# Mutating a minibinder against an HTH arsR-type domain-containing protein

The target was a bacterial HTH arsR-type domain-containing protein.

Target sequence: MEVYDLSYIYALLGETVSKALLYIARFGDSYPTEIANNFSMNQQRVQYRMEKLEYAGILKSRLVGRTRLYRINPRYVLRNELMNMLQKALDYLPEDEIESNYSERRRPRAKGKTLKKYRGNAE

Starting binder sequence: DDDDEIEILIKKLKKFVEIAKANIEAEAKKRGKVSERSEKAFEELAEAFLKFVEKFIEILEEELNQ

Co-folded model of the target and the binder:
Amino acid sequence: MEVYDLSYIYALLGETVSKALLYIARFGDSYPTEIANNFSMNQQRVQYRMEKLEYAGILKSRLVGRTRLYRINPRYVLRNELMNMLQKALDYLPEDEIESNYSERRRPRAKGKTLKKYRGNAE
Amino acid sequence: DDDDEIEILIKKLKKFVEIAKANIEAEAKKRGKVSERSEKAFEELAEAFLKFVEKFIEILEEELNQ
């Protein structure tokens, strides 16, 4: 692999869980559709993993409007160790990966198909 | 309560930590050839990772004793 990646974190937690936790650590909270769109992952798989993380006590969710937002559970017994690991991982990642996936919250348009509503696309 | 499943998980996690420690040392040395900064960043990540996993193992061992 030409990139010095987070292979041992991915081996332990899996790619989907690792990316979801890194995204939430970077931005404070998120929801499954946002994470899935950001990384071009299957939404149902992301949702399933985030639900399992909440069941395990690692994530905590709240309902904001129609959106279920997840954050690192502030009462998780290993919260400090988890957050420290995630922050070190973000510090370690290559700059181009940070710019692509962790520099700002991205809409699906920025990561996928462009859809322009203002042009009167009646198709 | 399934103490046997917890014991199996602890054994797997301890083996994973042993393997990770062996691999992390070699990976840190490779990054040291590029720069001391890269080596230090990798070592800090590896230390944080291992601390998290070892603490998780401690929690599982405590659960097994209850």

All structures were modeled rather than measured, so every effect on binding should be read as a prediction.

## Arg31 to Tyr and Ala46 to Gly

The starting design was the first reference. Its Arg31, in helix 1, packed against and hydrogen-bonded to target Tyr92, while Ala46, in helix 2, made a backbone hydrogen bond to target Tyr8. Carrying both mutations, the binder was predicted to bind about as before.

Tyr31 reproduced both interactions, whereas Gly46 made no lasting contact. Neither mutation was kept.

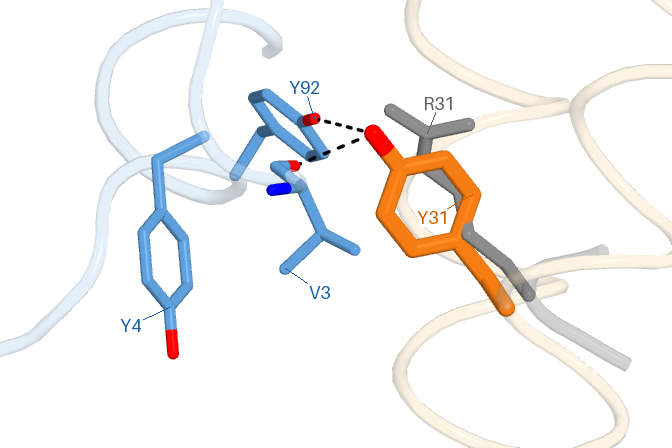
Arg31 to Tyr, with the old side chain gray, the new one orange, and target Val3, Tyr4 and Tyr92 blue. Each close-up shows one of several predicted models, with close polar atoms joined by dashes; the description keeps to bonds found in a majority of the models.

## Phe56 to Ile

Phe56, in binder helix 2, rested on target Leu78. By the model's reckoning, the Ile mutant was a stronger binder than the reference, and replaced it.

Ile56 only grazed Leu78, and binder Ile59 lost target Val77, so the contacts did not explain the gain.

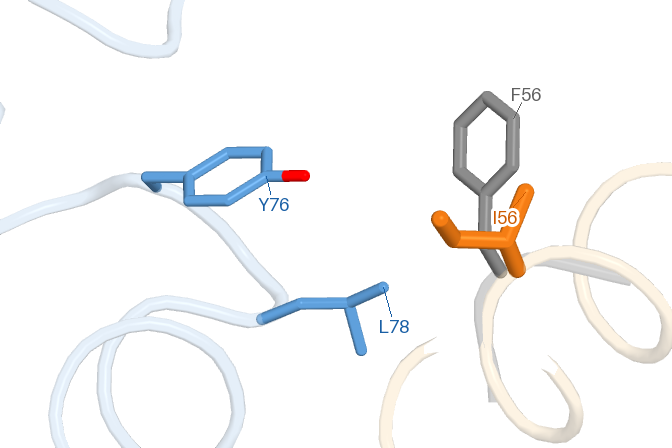
Phe56 to Ile, with target Tyr76 and Leu78.

## Phe42 to Met and Ile59 to Met

In binder helix 2, Phe42 lay against target Tyr92 and Ile59 against target Leu78. The binding outlook for the double mutant was likely neutral, and the reference stayed.

Met42 kept Tyr92, and Met59 reached target Val77 as well as Leu78. Binder Ile24 gained target Tyr8, but binder Arg31 lost its hydrogen bond to Tyr92. These changes may have offset each other.

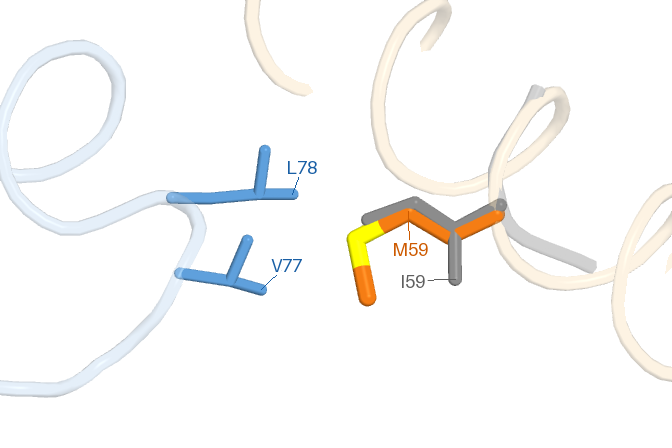
Ile59 to Met, with target Val77 and Leu78.

## Phe49 to Tyr

Phe49, midway along binder helix 2, sat among target Tyr8, Ile9, Leu12 and Met85. With Tyr here, predicted target engagement fell far below that of the reference.

The mutant could not be placed reliably on the target. This largely nonpolar patch probably penalized burying a hydroxyl without a hydrogen-bond partner.

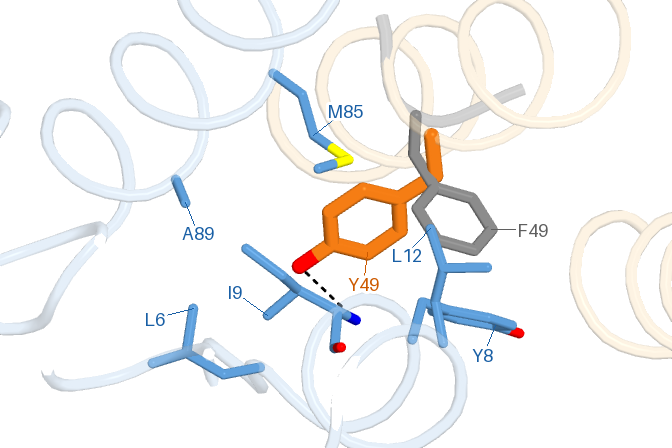
Phe49 to Tyr, with target residues including Tyr8, Ile9, Leu12 and Met85.

## Phe42 to Ile

Binder Phe42 leaned on target Tyr92. With Ile in its place, the binder underperformed the reference in the predictions.

Ile42 still touched Tyr92. Since Met had been tolerated in a double mutant, the difficulty may have been isoleucine's branching near the backbone more than the missing ring.

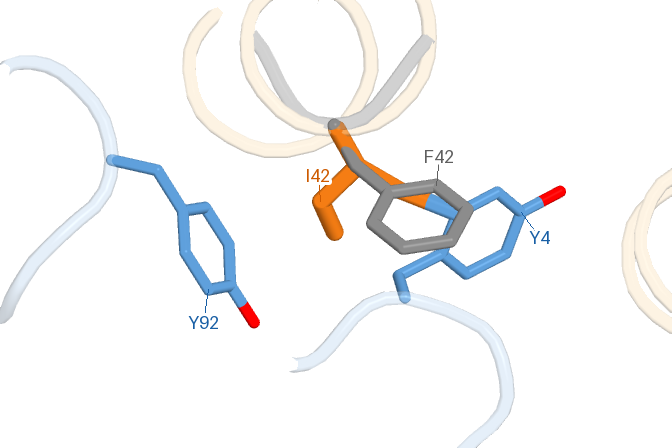
Phe42 to Ile, with target Tyr4 and Tyr92.

## Phe42 to Met and Lys55 to Arg

Binder Phe42 contacted target Tyr92, while Lys55, farther along helix 2, lay across target Leu78 and Glu81. Following both mutations, the binder was expected to bind about as tightly as the reference, which was retained.

Both new residues preserved those contacts, and Arg55 added a salt bridge to Glu81. The pair conserved hydrophobicity at one site and positive charge at the other, plausibly explaining the tolerance.

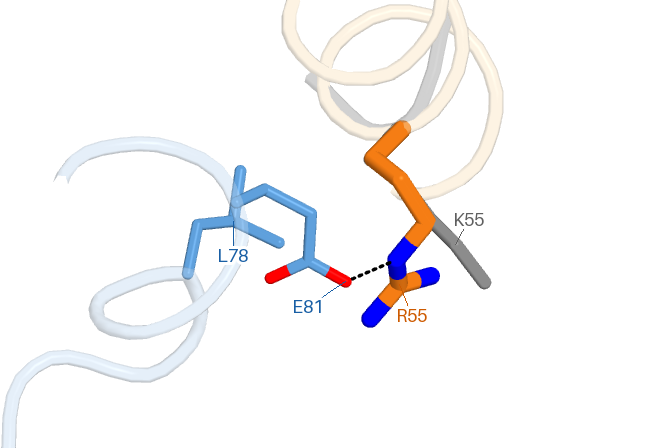
Lys55 to Arg, with target Leu78 and Glu81.

## Lys55 to Gln

Binder Lys55 packed against target Leu78 and the acidic Glu81. Carrying Gln instead, the binder was predicted to bind far less readily than the reference.

No dependable binding arrangement emerged. Gln is neutral, whereas the previously tolerated Arg is positive, suggesting that charge near Glu81 mattered.

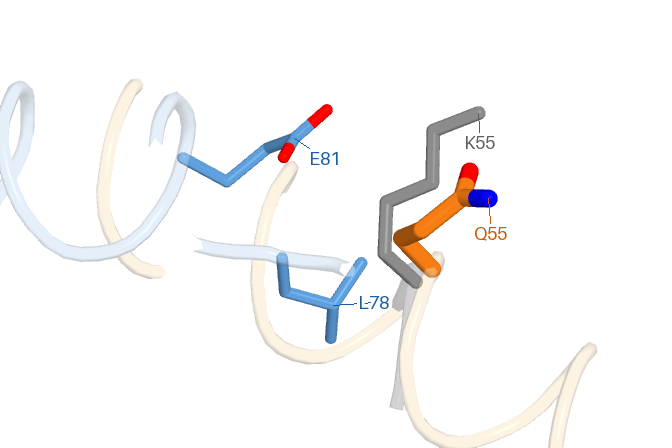
Lys55 to Gln, overlaid on the reference pose, with target Leu78 and Glu81.

## Leu45 to Phe

Leu45, in binder helix 2, touched target Lys88, Ala89 and Tyr92. The model rated the Phe mutant a stronger binder, and it became the reference.

Phe45 kept those partners and reached target Tyr8 and Ile9. Binder Asn23 and Ile24 also settled against Tyr8, and binder Val53 against target Leu12. The larger ring apparently filled space between two target helices.

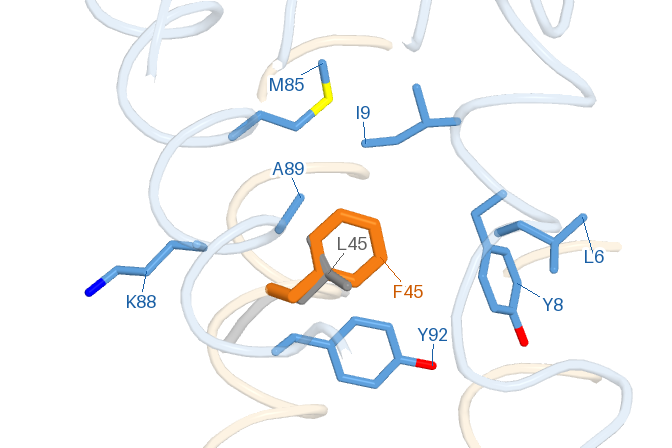
Leu45 to Phe, with target residues including Tyr8, Ile9, Lys88, Ala89 and Tyr92.

## Phe52 to Ile

Phe52, in binder helix 2, nestled among target Leu12, Leu78, Glu81, Leu82 and Met85. The computed binding outlook for Ile was strongly negative relative to the reference.

The mutant's placement was uncertain. A shorter, branched side chain probably could not span this pocket.

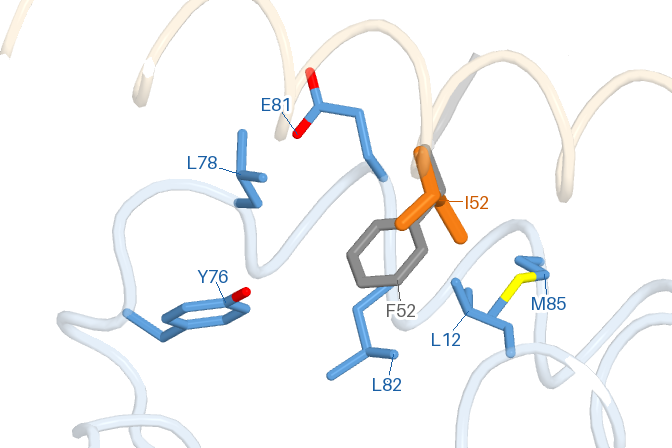
Phe52 to Ile, overlaid on the reference pose, with target residues including Leu12, Leu78 and Met85.

## Glu44 to Ala

Glu44, in binder helix 2, packed against target Lys88 and formed a salt bridge with it. Predicted target engagement with Ala was comparable to the reference, which stayed.

Ala44 retained the packing without the charge pair. Surface salt bridges often contribute little because water competes for both partners, as may have happened here.

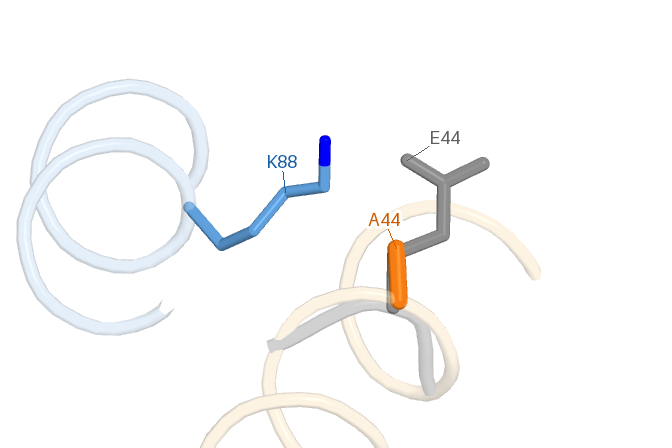
Glu44 to Ala, with target Lys88.

## Phe52 to Asn and Lys55 to Phe

Binder Phe52 and Lys55 shared target Leu78 and Glu81, with the ring also reaching target Leu12, Leu82 and Met85. With Asn52 and Phe55 in place, predicted binding fell far short of the reference.

No reliable complex was obtained. Putting a small polar residue in the pocket or removing the positive charge could each have been responsible.

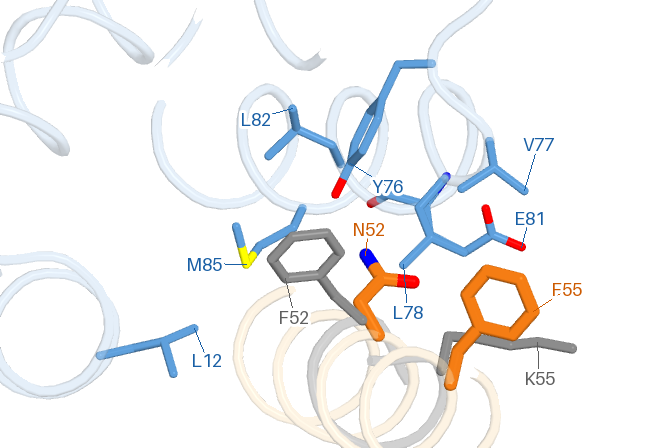
Phe52 to Asn and Lys55 to Phe, overlaid on the reference pose, with target residues including Leu78 and Glu81.

## Phe52 to Leu

Binder Phe52 bridged target Leu12 and the target surface from Leu78 to Met85. Following mutation to Leu, the binder was expected to bind far less tightly than the reference.

Leu52 kept every partner except Leu12. Binder Phe16 also lost Leu12, while binder Phe45 and Lys51 lost target Tyr8 and Glu81, respectively. New contacts from Phe45 to target Met85 and binder Ile56 to target Leu78 evidently did not compensate. Hydrophobicity seemed insufficient without the ring's reach.

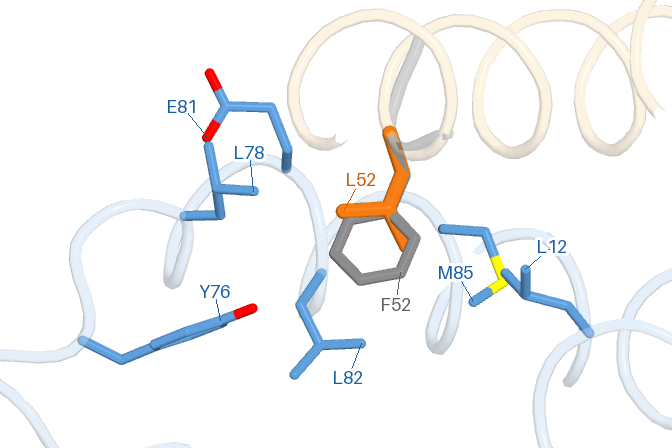
Phe52 to Leu, with target residues including Leu12, Leu78, Leu82 and Met85.

## Glu27 to Asp and Ala41 to Lys

Glu27, in binder helix 1, brushed target Val3, Tyr8 and Tyr92, and Ala41, in helix 2, scarcely reached Tyr92. Carrying both mutations, the binder was predicted to bind more readily and became the reference.

Asp27 hydrogen-bonded to Tyr8 despite lying near the like-charged target Asp5, and binder Ile24 gained a backbone hydrogen bond to Tyr8. Lys41 only skimmed target Asp91 and Tyr92. The new bonds offered a plausible explanation, but neither mutation was tested alone.

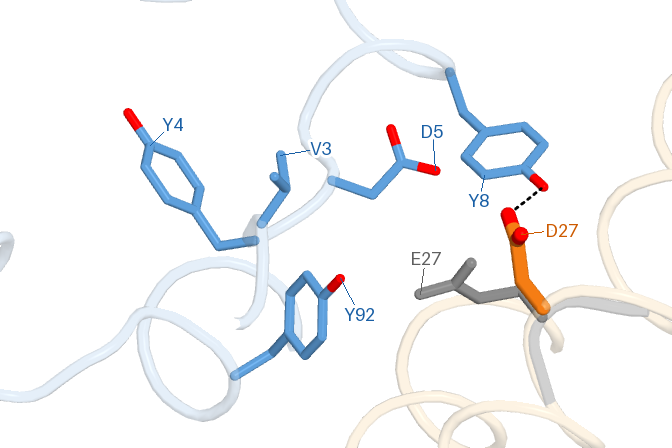
Glu27 to Asp, with target residues including Asp5, Tyr8 and Tyr92.

## Ser38 to Arg and Phe52 to Tyr

Ser38, in binder helix 2, had no persistent target contact, while Phe52 occupied the pocket beside target Leu12. By the model's reckoning, the double mutant was a weaker binder than the reference.

Tyr52 kept the pocket contacts and added packing and a hydrogen bond with target Tyr76. Arg38 hydrogen-bonded to the backbone of target Tyr92. Binder Lys41 gained Tyr92, but binder Arg31 lost its hold there, and binder Phe45 traded target Tyr8 for Leu6. The losses may have outweighed the additions.

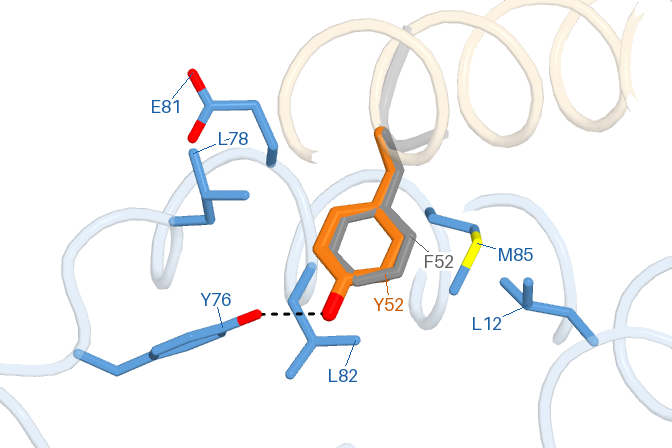
Phe52 to Tyr, with target residues including Leu12, Tyr76 and Leu78.

## Ser38 to Arg

Binder Ser38 lacked a steady target partner. For Arg alone, the binding outlook was likely negative relative to the reference.

Arg38 formed a salt bridge with target Asp5 and a hydrogen bond to the backbone of target Tyr92. Again, binder Arg31 lost its packing on Tyr92, and binder Phe45 exchanged target Tyr8 for Leu6. Arg38 thus appeared to disturb neighboring contacts, and could have accounted for the preceding loss without Tyr52.

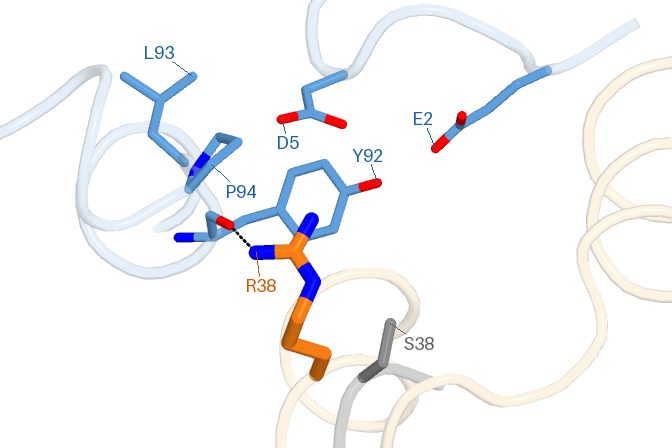
Ser38 to Arg, with target residues including Asp5 and Tyr92.

## Ile59 to Val

Ile59, late in binder helix 2, rested on target Val77 and Leu78. With Val, modeled target engagement was comparable to the reference, which stayed.

Val59 kept only Leu78. Binder Lys41 and Phe45 gained packing on target Tyr92, while binder Arg31 lost its hydrogen bond there. The Val77 contact seemed dispensable.

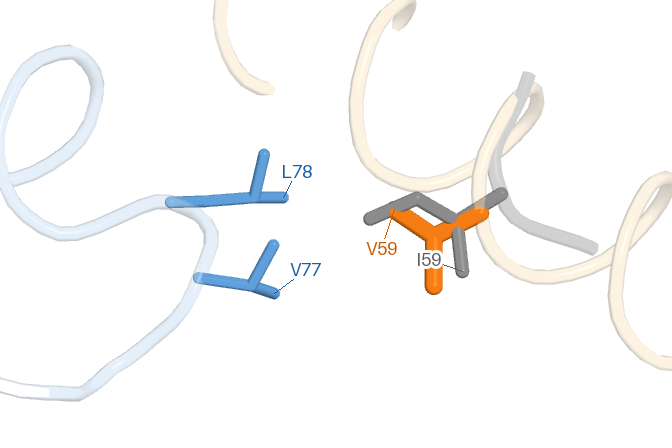
Ile59 to Val, with target Val77 and Leu78.

## Leu13 to Phe

Leu13, in binder helix 1, made only glancing contact with target Leu12. With Phe in place, the binder roughly matched the reference in predicted binding, and the mutation was not kept.

Phe13 packed more fully against Leu12, perhaps adding little because other binder residues already covered it.

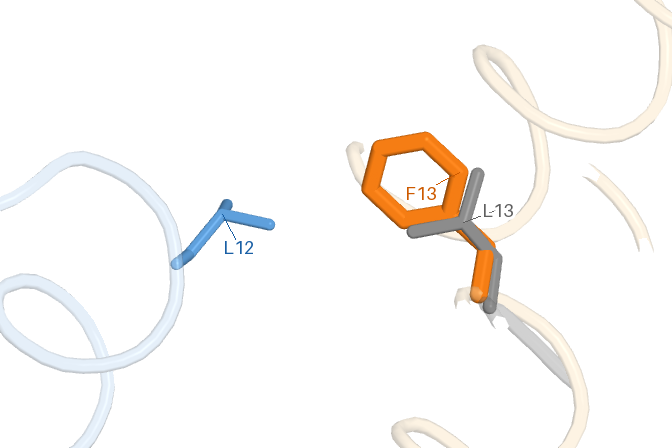
Leu13 to Phe, with target Leu12.

## The final design and what the target favored

The best design carried Glu27 to Asp, Ala41 to Lys, Leu45 to Phe and Phe56 to Ile. It was predicted to bind far better than the start, with a confidently modeled interface.

Final binder sequence: DDDDEIEILIKKLKKFVEIAKANIEADAKKRGKVSERSEKKFEEFAEAFLKFVEKIIEILEEELNQ

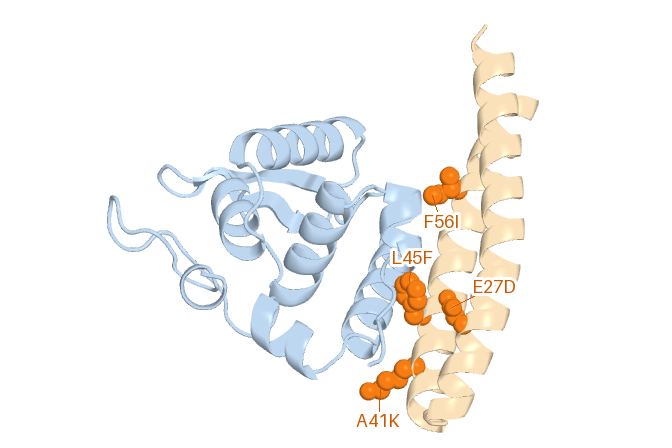
The final complex, with the target pale blue, the binder pale orange and the mutated side chains as orange spheres.

The predictions favored Phe at binder positions 45, 49 and 52, bridging the target helix bearing Tyr8, Ile9 and Leu12 and the one bearing Met85 and Ala89. They also favored a positive residue at binder position 55 beside target Glu81, and Phe at 42 against target Tyr92, with Met tolerated in double mutants. Binder Asp27, hydrogen-bonded to target Tyr8, was favored together with Lys41, and Ile was preferred to Phe at 56 for unclear reasons. Binder positions 13, 44 and 59 tolerated the substitutions tried.

On the binder, the predictions argued against a hydroxyl at 49, smaller side chains at 52, loss of charge at 55, Ile at 42 and Arg at 38, whose new polar bonds came at the expense of existing packing on target Tyr8 and Tyr92.